Client: The target is a HicA family toxin from a type II toxin-antitoxin system. The site mixes positively charged side chains with nonpolar patches and exposed backbone, so a binder must accommodate charge, greasy surface and hydrogen bonding close together.

The target sequence is: MSYRDVARKLATLGCREVPRKGGGSHRKWLNPASGQSTVVPDWGSKDLKTGTVRGVVKQLGLSQIDFDAA

The starting nanobody is: EVQLVESGGGLVQPGGSLRLSCAASGFTDDVLSSSWVRQAPGKGLEWIGRILWDGSIHYNPSLKSLVTISRDNSKNTLYLQMNSLRAEDTATYYCATLILQDDGYLEYYWGQGTTVTVSS

Modelled complex:
Amino acid sequence: MSYRDVARKLATLGCREVPRKGGGSHRKWLNPASGQSTVVPDWGSKDLKTGTVRGVVKQLGLSQIDFDAA
Amino acid sequence: EVQLVESGGGLVQPGGSLRLSCAASGFTDDVLSSSWVRQAPGKGLEWIGRILWDGSIHYNPSLKSLVTISRDNSKNTLYLQMNSLRAEDTATYYCATLILQDDGYLEYYWGQGTTVTVSS
Repeated sequence: MSYRDVARKLATLGCREVPRKGGGSHRKWLNPASGQSTVVPDWGSKDLKTGTVRGVVKQLGLSQIDFDAA
Repeated sequence: EVQLVESGGGLVQPGGSLRLSCAASGFTDDVLSSSWVRQAPGKGLEWIGRILWDGSIHYNPSLKSLVTISRDNSKNTLYLQMNSLRAEDTATYYCATLILQDDGYLEYYWGQGTTVTVSS
């Protein structure tokens, strides 16, 4: 699952990507319902590790079941 | 330095209404969200709602019918309108602002709180 795939699912679940001011491969995301935020690596078309994706879901206060179904 | 000062708390009768204000000063960084949070005596924090950088407003579903959040950018002030107040709305009310700092870190700044007591 690449960054684009993760981002699409996060957006479907109501999360928002924080506007960026600079470069870098890390994108910040906010869950407005929980107020929680996290950093998601953007490796382009390269897949993120499963553990990284699970960490993002947890840090945003999302259900892993809801994320997988999104 | 970012400072947040809540005001407008006090004693109010059940069924009454109250508008709280959060005056912000010292902002030079990007504000990502401005939130209202409350803490009833002996309880944990309960978020009420937040307004994001694009103006969208997100409420706690259990409180959505009772509250309205608004912002006056000319006064740099966030408002919380509360209606039909009940004893369980007795709490200290805080505003909290999420900032994106120049070094890329996200940080919450909190006000000191204003106390609302709903009692006859």

Where does it sit?

Consultant: All structures and binding effects here are computed predictions, and none is a laboratory measurement. Numbering is sequential along each chain rather than by an antibody scheme. The binder's CDR2 loop covers target Arg16 through Pro19, plus Pro32. CDR1 meets target Val18 and Lys21, while CDR3 reaches target Lys28 and Gly35. Each variant is compared with the parent sequence, meaning the best design so far.

Client: Is Arg50Lys affinity-enhancing, affinity-reducing or affinity-neutral?

Consultant: Strongly affinity-reducing, by prediction. Binder Arg50 in CDR2 lies against target Pro32 and hydrogen-bonds to its backbone. With lysine, no reliable binding arrangement emerges. Since the charge is unchanged, arginine's reach and flat, hydrogen-bonding guanidinium group probably matter.

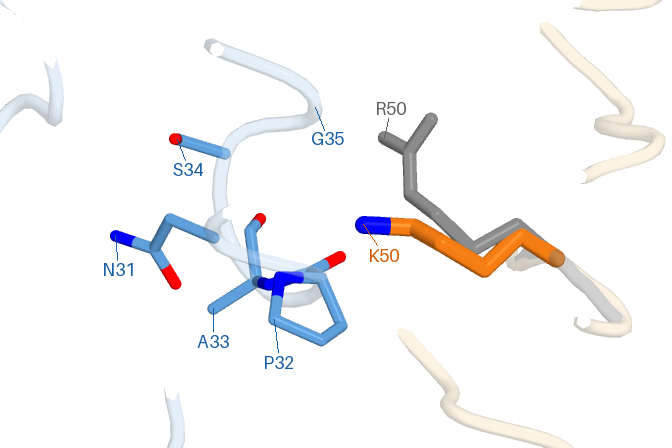
Arg50Lys overlaid on the parent pose near target Pro32, with the old side chain gray, the new one orange and target residues blue. Only one of the repeated predictions is pictured each time, with dashes for its possible hydrogen bonds; the text goes by what most predictions agree on, which may be fewer bonds.

Client: True or false: Asp54Asn would boost affinity.

Consultant: False; predicted affinity goes down. Binder Asp54 in CDR2 forms a salt bridge with target Arg16, whereas the variant's placement is uncertain. Asparagine is similar in size but neutral, which suggests that the charge is useful.

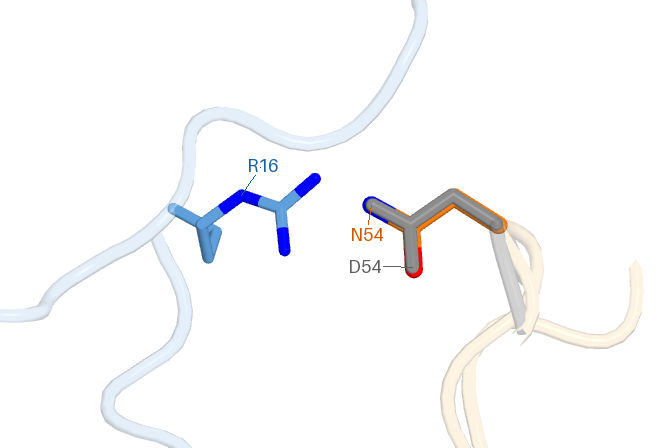
Asp54Asn overlaid on the parent pose beside target Arg16.

Client: Assuming a variant with Asp30Glu and Asp54Arg were built, would it beat the parent sequence?

Consultant: Probably not; it is predicted to fall far short. Binder Asp30 in CDR1 pairs with target Lys21, as Asp54 does with target Arg16, and the variant has no dependable fit. Glutamate preserves the first charge, while arginine reverses the second. Repulsion from Arg16 is plausible, but the two mutations' effects cannot be separated.

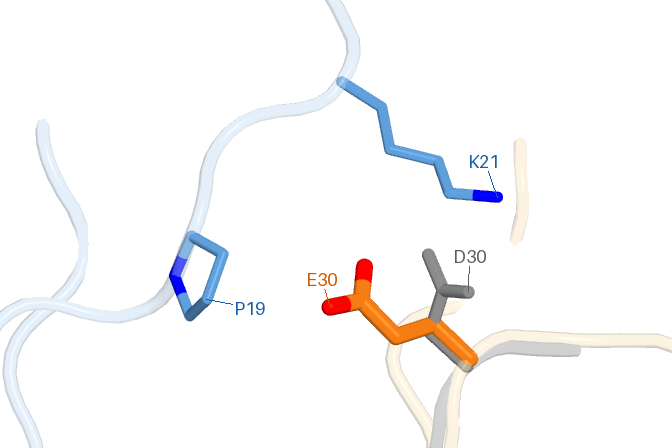
Asp30Glu overlaid on the parent pose near target Pro19 and Lys21.

Client: How would you categorise Trp53Phe?

Consultant: As sharply reducing predicted affinity. Binder Trp53 in CDR2 spreads across target Arg16, Glu17, Val18 and Pro19. The phenylalanine variant cannot be placed with confidence, perhaps because a single ring covers too little of that stretch.

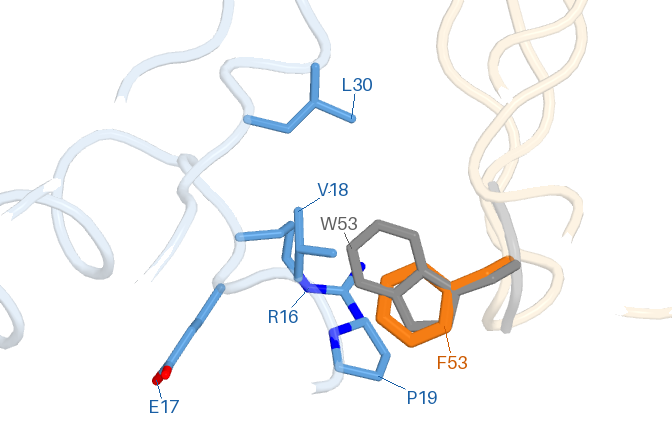
Trp53Phe overlaid on the parent pose, with target Arg16 through Pro19.

Client: True or false: Ser33Gly would strengthen binding.

Consultant: False; computed affinity drops. Binder Ser33 in CDR1 has no consistent contact with the target, and the variant's pose is unresolved, so contacts do not explain this. Glycine might make the loop too flexible.

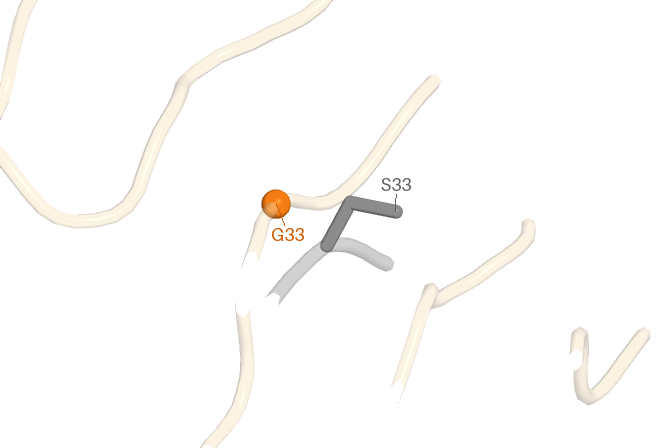
Ser33Gly, with no target residue near enough to draw.

Client: If Trp53Gln were built, would it outbind the parent sequence?

Consultant: Probably not; it is expected to be far weaker. No trustworthy arrangement replaces tryptophan's packing along target Arg16 through Pro19. Glutamine can donate a hydrogen bond as tryptophan can, but presumably lacks the broad nonpolar face needed here.

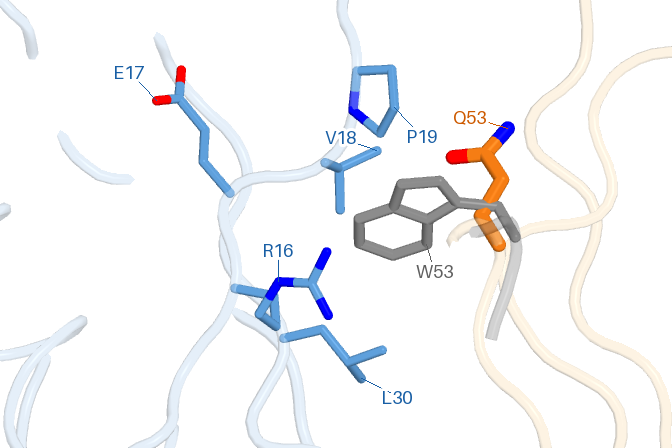
Trp53Gln overlaid on the parent pose, with target Arg16 through Pro19.

Client: Which category does His58Tyr fall into?

Consultant: Affinity-enhancing in the predictions, so it joins the parent sequence. Both rings at this CDR2 position rest on target Pro32. Aromatic faces pair well with proline, and the larger tyrosine may do so better. The gain comes even though binder framework residue Trp47 loses its hydrogen bond to the backbone of target Ala33.

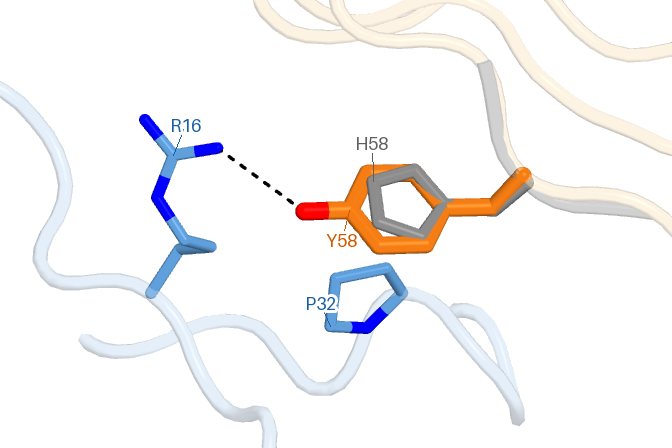
His58Tyr beside target Arg16 and Pro32.

Client: True or false: with binder Tyr58 in place, Trp53Gln would raise affinity.

Consultant: False; modelled affinity again falls steeply. Tryptophan still spans target Arg16 through Pro19 in the parent sequence, and glutamine again leaves the pose uncertain. Tyr58 apparently cannot compensate.

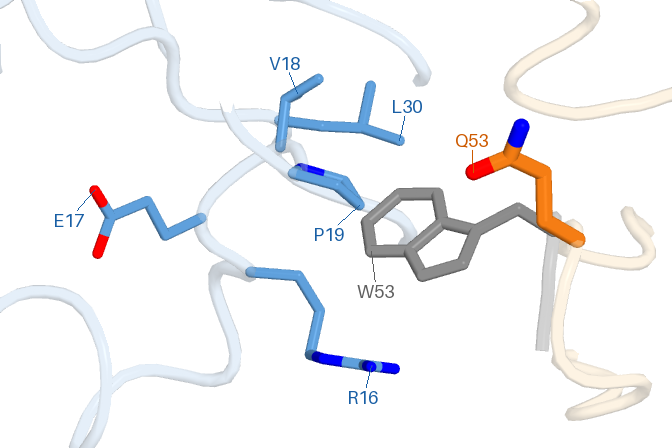
Trp53Gln overlaid on the parent pose, with target Arg16 through Pro19 and Leu30.

Client: Would a Trp53Tyr variant beat the parent sequence?

Consultant: Probably not; its predicted binding is much poorer. Tryptophan's contacts with the same target stretch give way to an unreliable fit. Tyrosine fares like phenylalanine, suggesting that the size and shape of the fused rings matter beyond aromatic character alone.

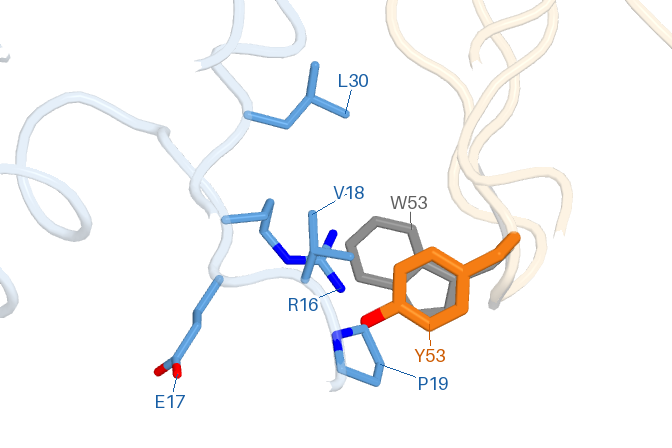
Trp53Tyr with target Arg16 through Pro19 and Leu30.

Client: Categorise Leu100Asp and Gly104Asp together.

Consultant: Predicted to be affinity-enhancing, and both CDR3 mutations are carried forward. Binder Leu100 lies against target Lys21 and Lys28; aspartate keeps the Lys28 contact and adds a salt bridge to it. Binder Gly104 has a backbone hydrogen bond to target Lys28, whereas Asp104 rests against target His26. Binder Leu52 also gains contact with target Leu30. Negative charge plausibly suits this lysine-bearing patch, though neither mutation can be credited alone.

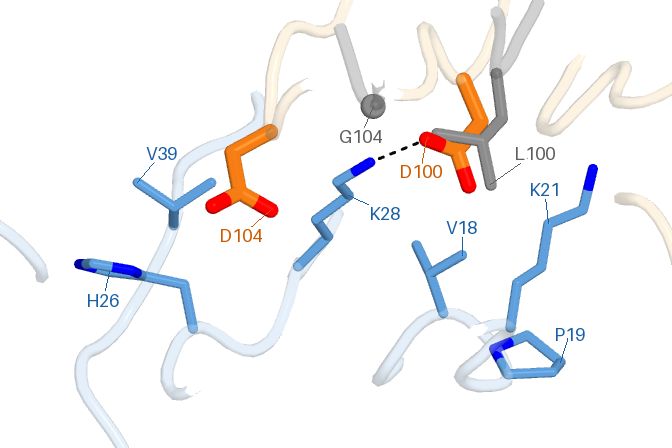
Leu100Asp and Gly104Asp near target Lys21, His26 and Lys28.

Client: True or false: Tyr58Gln would improve affinity.

Consultant: False; expected affinity goes down a long way. In the current parent sequence, Tyr58 hydrogen-bonds to target Arg16 as well as covering target Pro32. Glutamine touches target Pro32 and Ala33 but loses that bond. Packing also disappears between binder Leu52 and target Leu30, and between binder Asp100 and target Lys28. The ring may help seat the wider interface.

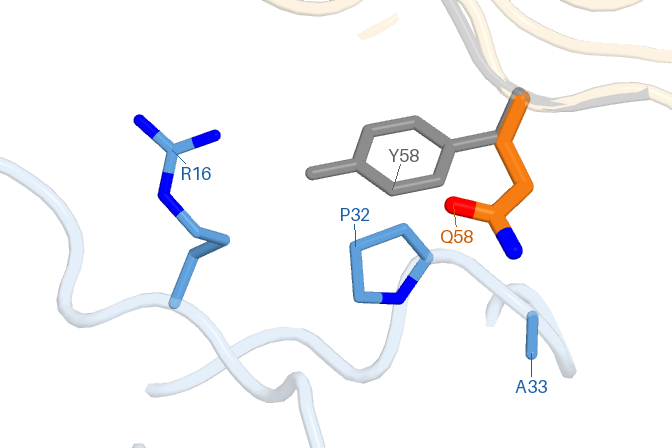
Tyr58Gln with target Arg16, Pro32 and Ala33.

Client: Supposing Ser56Asp were made, would it bind better than the parent sequence?

Consultant: Probably not; it is computed to trail badly. Binder Ser56 in CDR2 only grazes target Arg16. An acid might seem a natural partner for that arginine, but the binder adopts a different pose, with Asp56 forming a salt bridge to target Lys28. That bridge apparently does not repay the cost of the rearrangement.

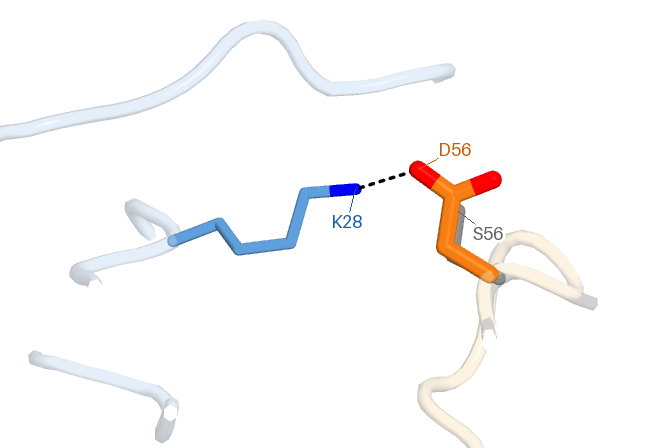
Ser56Asp near target Lys28, with the old binder overlaid on the new pose.

Client: Does Asp30Arg enhance affinity, reduce it or leave it unchanged?

Consultant: It is about neutral in the predictions, so the parent sequence keeps Asp30. That binder residue only brushes target Lys21 here. Arginine lies along Lys21 and hydrogen-bonds to the backbone of target Pro19. Those contacts may be offset by bringing like charges together.

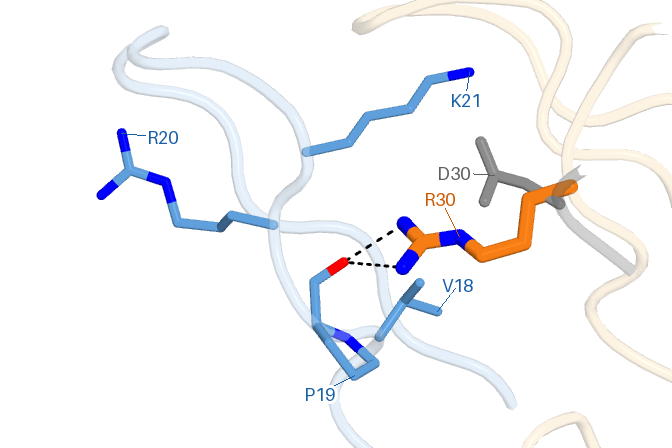
Asp30Arg with target Val18 through Lys21.

Client: True or false: Leu32Val would tighten binding.

Consultant: True, predicted affinity goes up, and the mutation is kept. Either side chain at this CDR1 position touches target Val18, but with valine, binder Leu106 also reaches target Ser37. The shorter side chain may let the binder settle more closely while preserving the nonpolar contact.

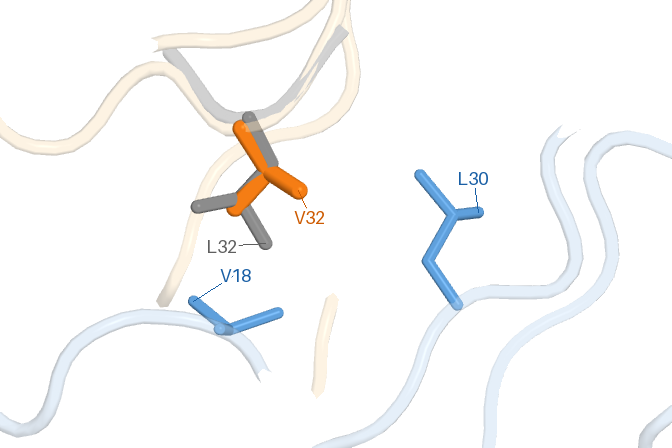
Leu32Val beside target Val18 and Leu30.

Client: Assuming Val32Ala and Arg50Leu were combined, would that variant beat the parent sequence?

Consultant: Probably not; modelled binding is far weaker. Binder Val32 touches target Val18, while binder Arg50 contacts target Pro32 and Gly35 and hydrogen-bonds to the Pro32 backbone. The variant has no convincing placement. Alanine offers less surface, and leucine's side chain cannot hydrogen-bond. The Arg50Lys result makes losing arginine a likely contributor, but either mutation could hurt.

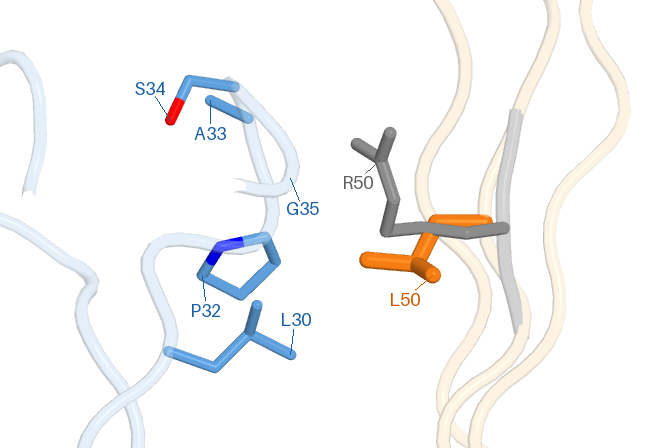
Arg50Leu overlaid on the parent pose near target Pro32 through Gly35.

Client: How would you classify Trp53Asp?

Consultant: Severely affinity-reducing, as computed. Tryptophan covers target Arg16 through Pro19, whereas aspartate holds no lasting contact with the target. Even with Arg16 nearby, a small acid seems no substitute for broad packing.

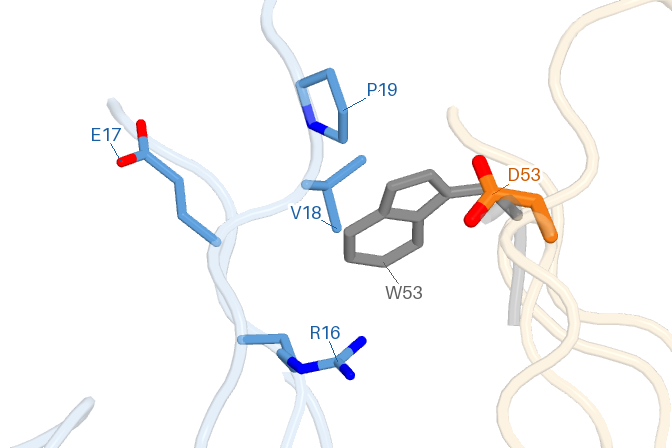
Trp53Asp with target Arg16 through Pro19.

Client: Which design is best overall?

Consultant: The one carrying Leu32Val, His58Tyr, Leu100Asp and Gly104Asp. It is predicted to bind far better than the start, with moderate confidence in the modelled interface.

Its sequence is: EVQLVESGGGLVQPGGSLRLSCAASGFTDDVVSSSWVRQAPGKGLEWIGRILWDGSIYYNPSLKSLVTISRDNSKNTLYLQMNSLRAEDTATYYCATLIDQDDDYLEYYWGQGTTVTVSS

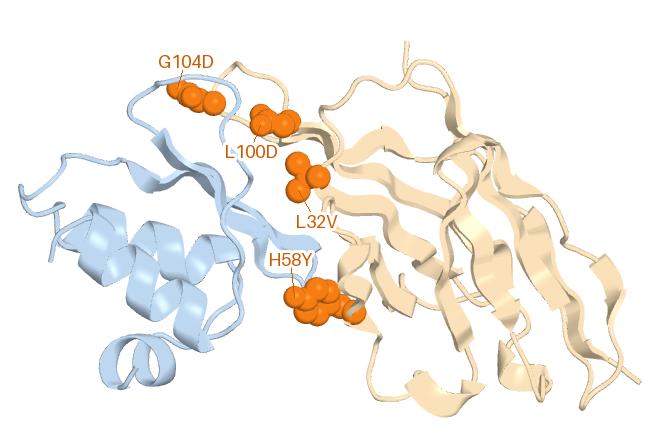
The final complex, with the target pale blue, the binder pale orange and side chains that differ from the start as orange spheres.

Client: What does this target want from a binder?

Consultant: The predictions favor a CDR2 core of large, flat side chains: Trp53 across target Arg16 through Pro19, Tyr58 on target Pro32, and Arg50 bonded to that proline's backbone. Binder Leu52 adds nonpolar packing, and in CDR1 a compact Val32 suits target Val18.

Around that core, they favor acids facing the target's basic residues. Binder Asp54 pairs with target Arg16, Asp100 with target Lys28, and Asp30 and Asp102 with target Lys21, while Asp104 hydrogen-bonds to target His26. Asp100 and Asp104 are supported only as a pair, and binder position 30 also tolerates arginine.

They disfavor replacing binder Trp53 or Arg50, even with similar residues, as well as removing the charge at 54 or putting glutamine at 58 or glycine at 33. Acids also need the right location: at binder positions 53 and 56, aspartate greatly weakens predicted binding.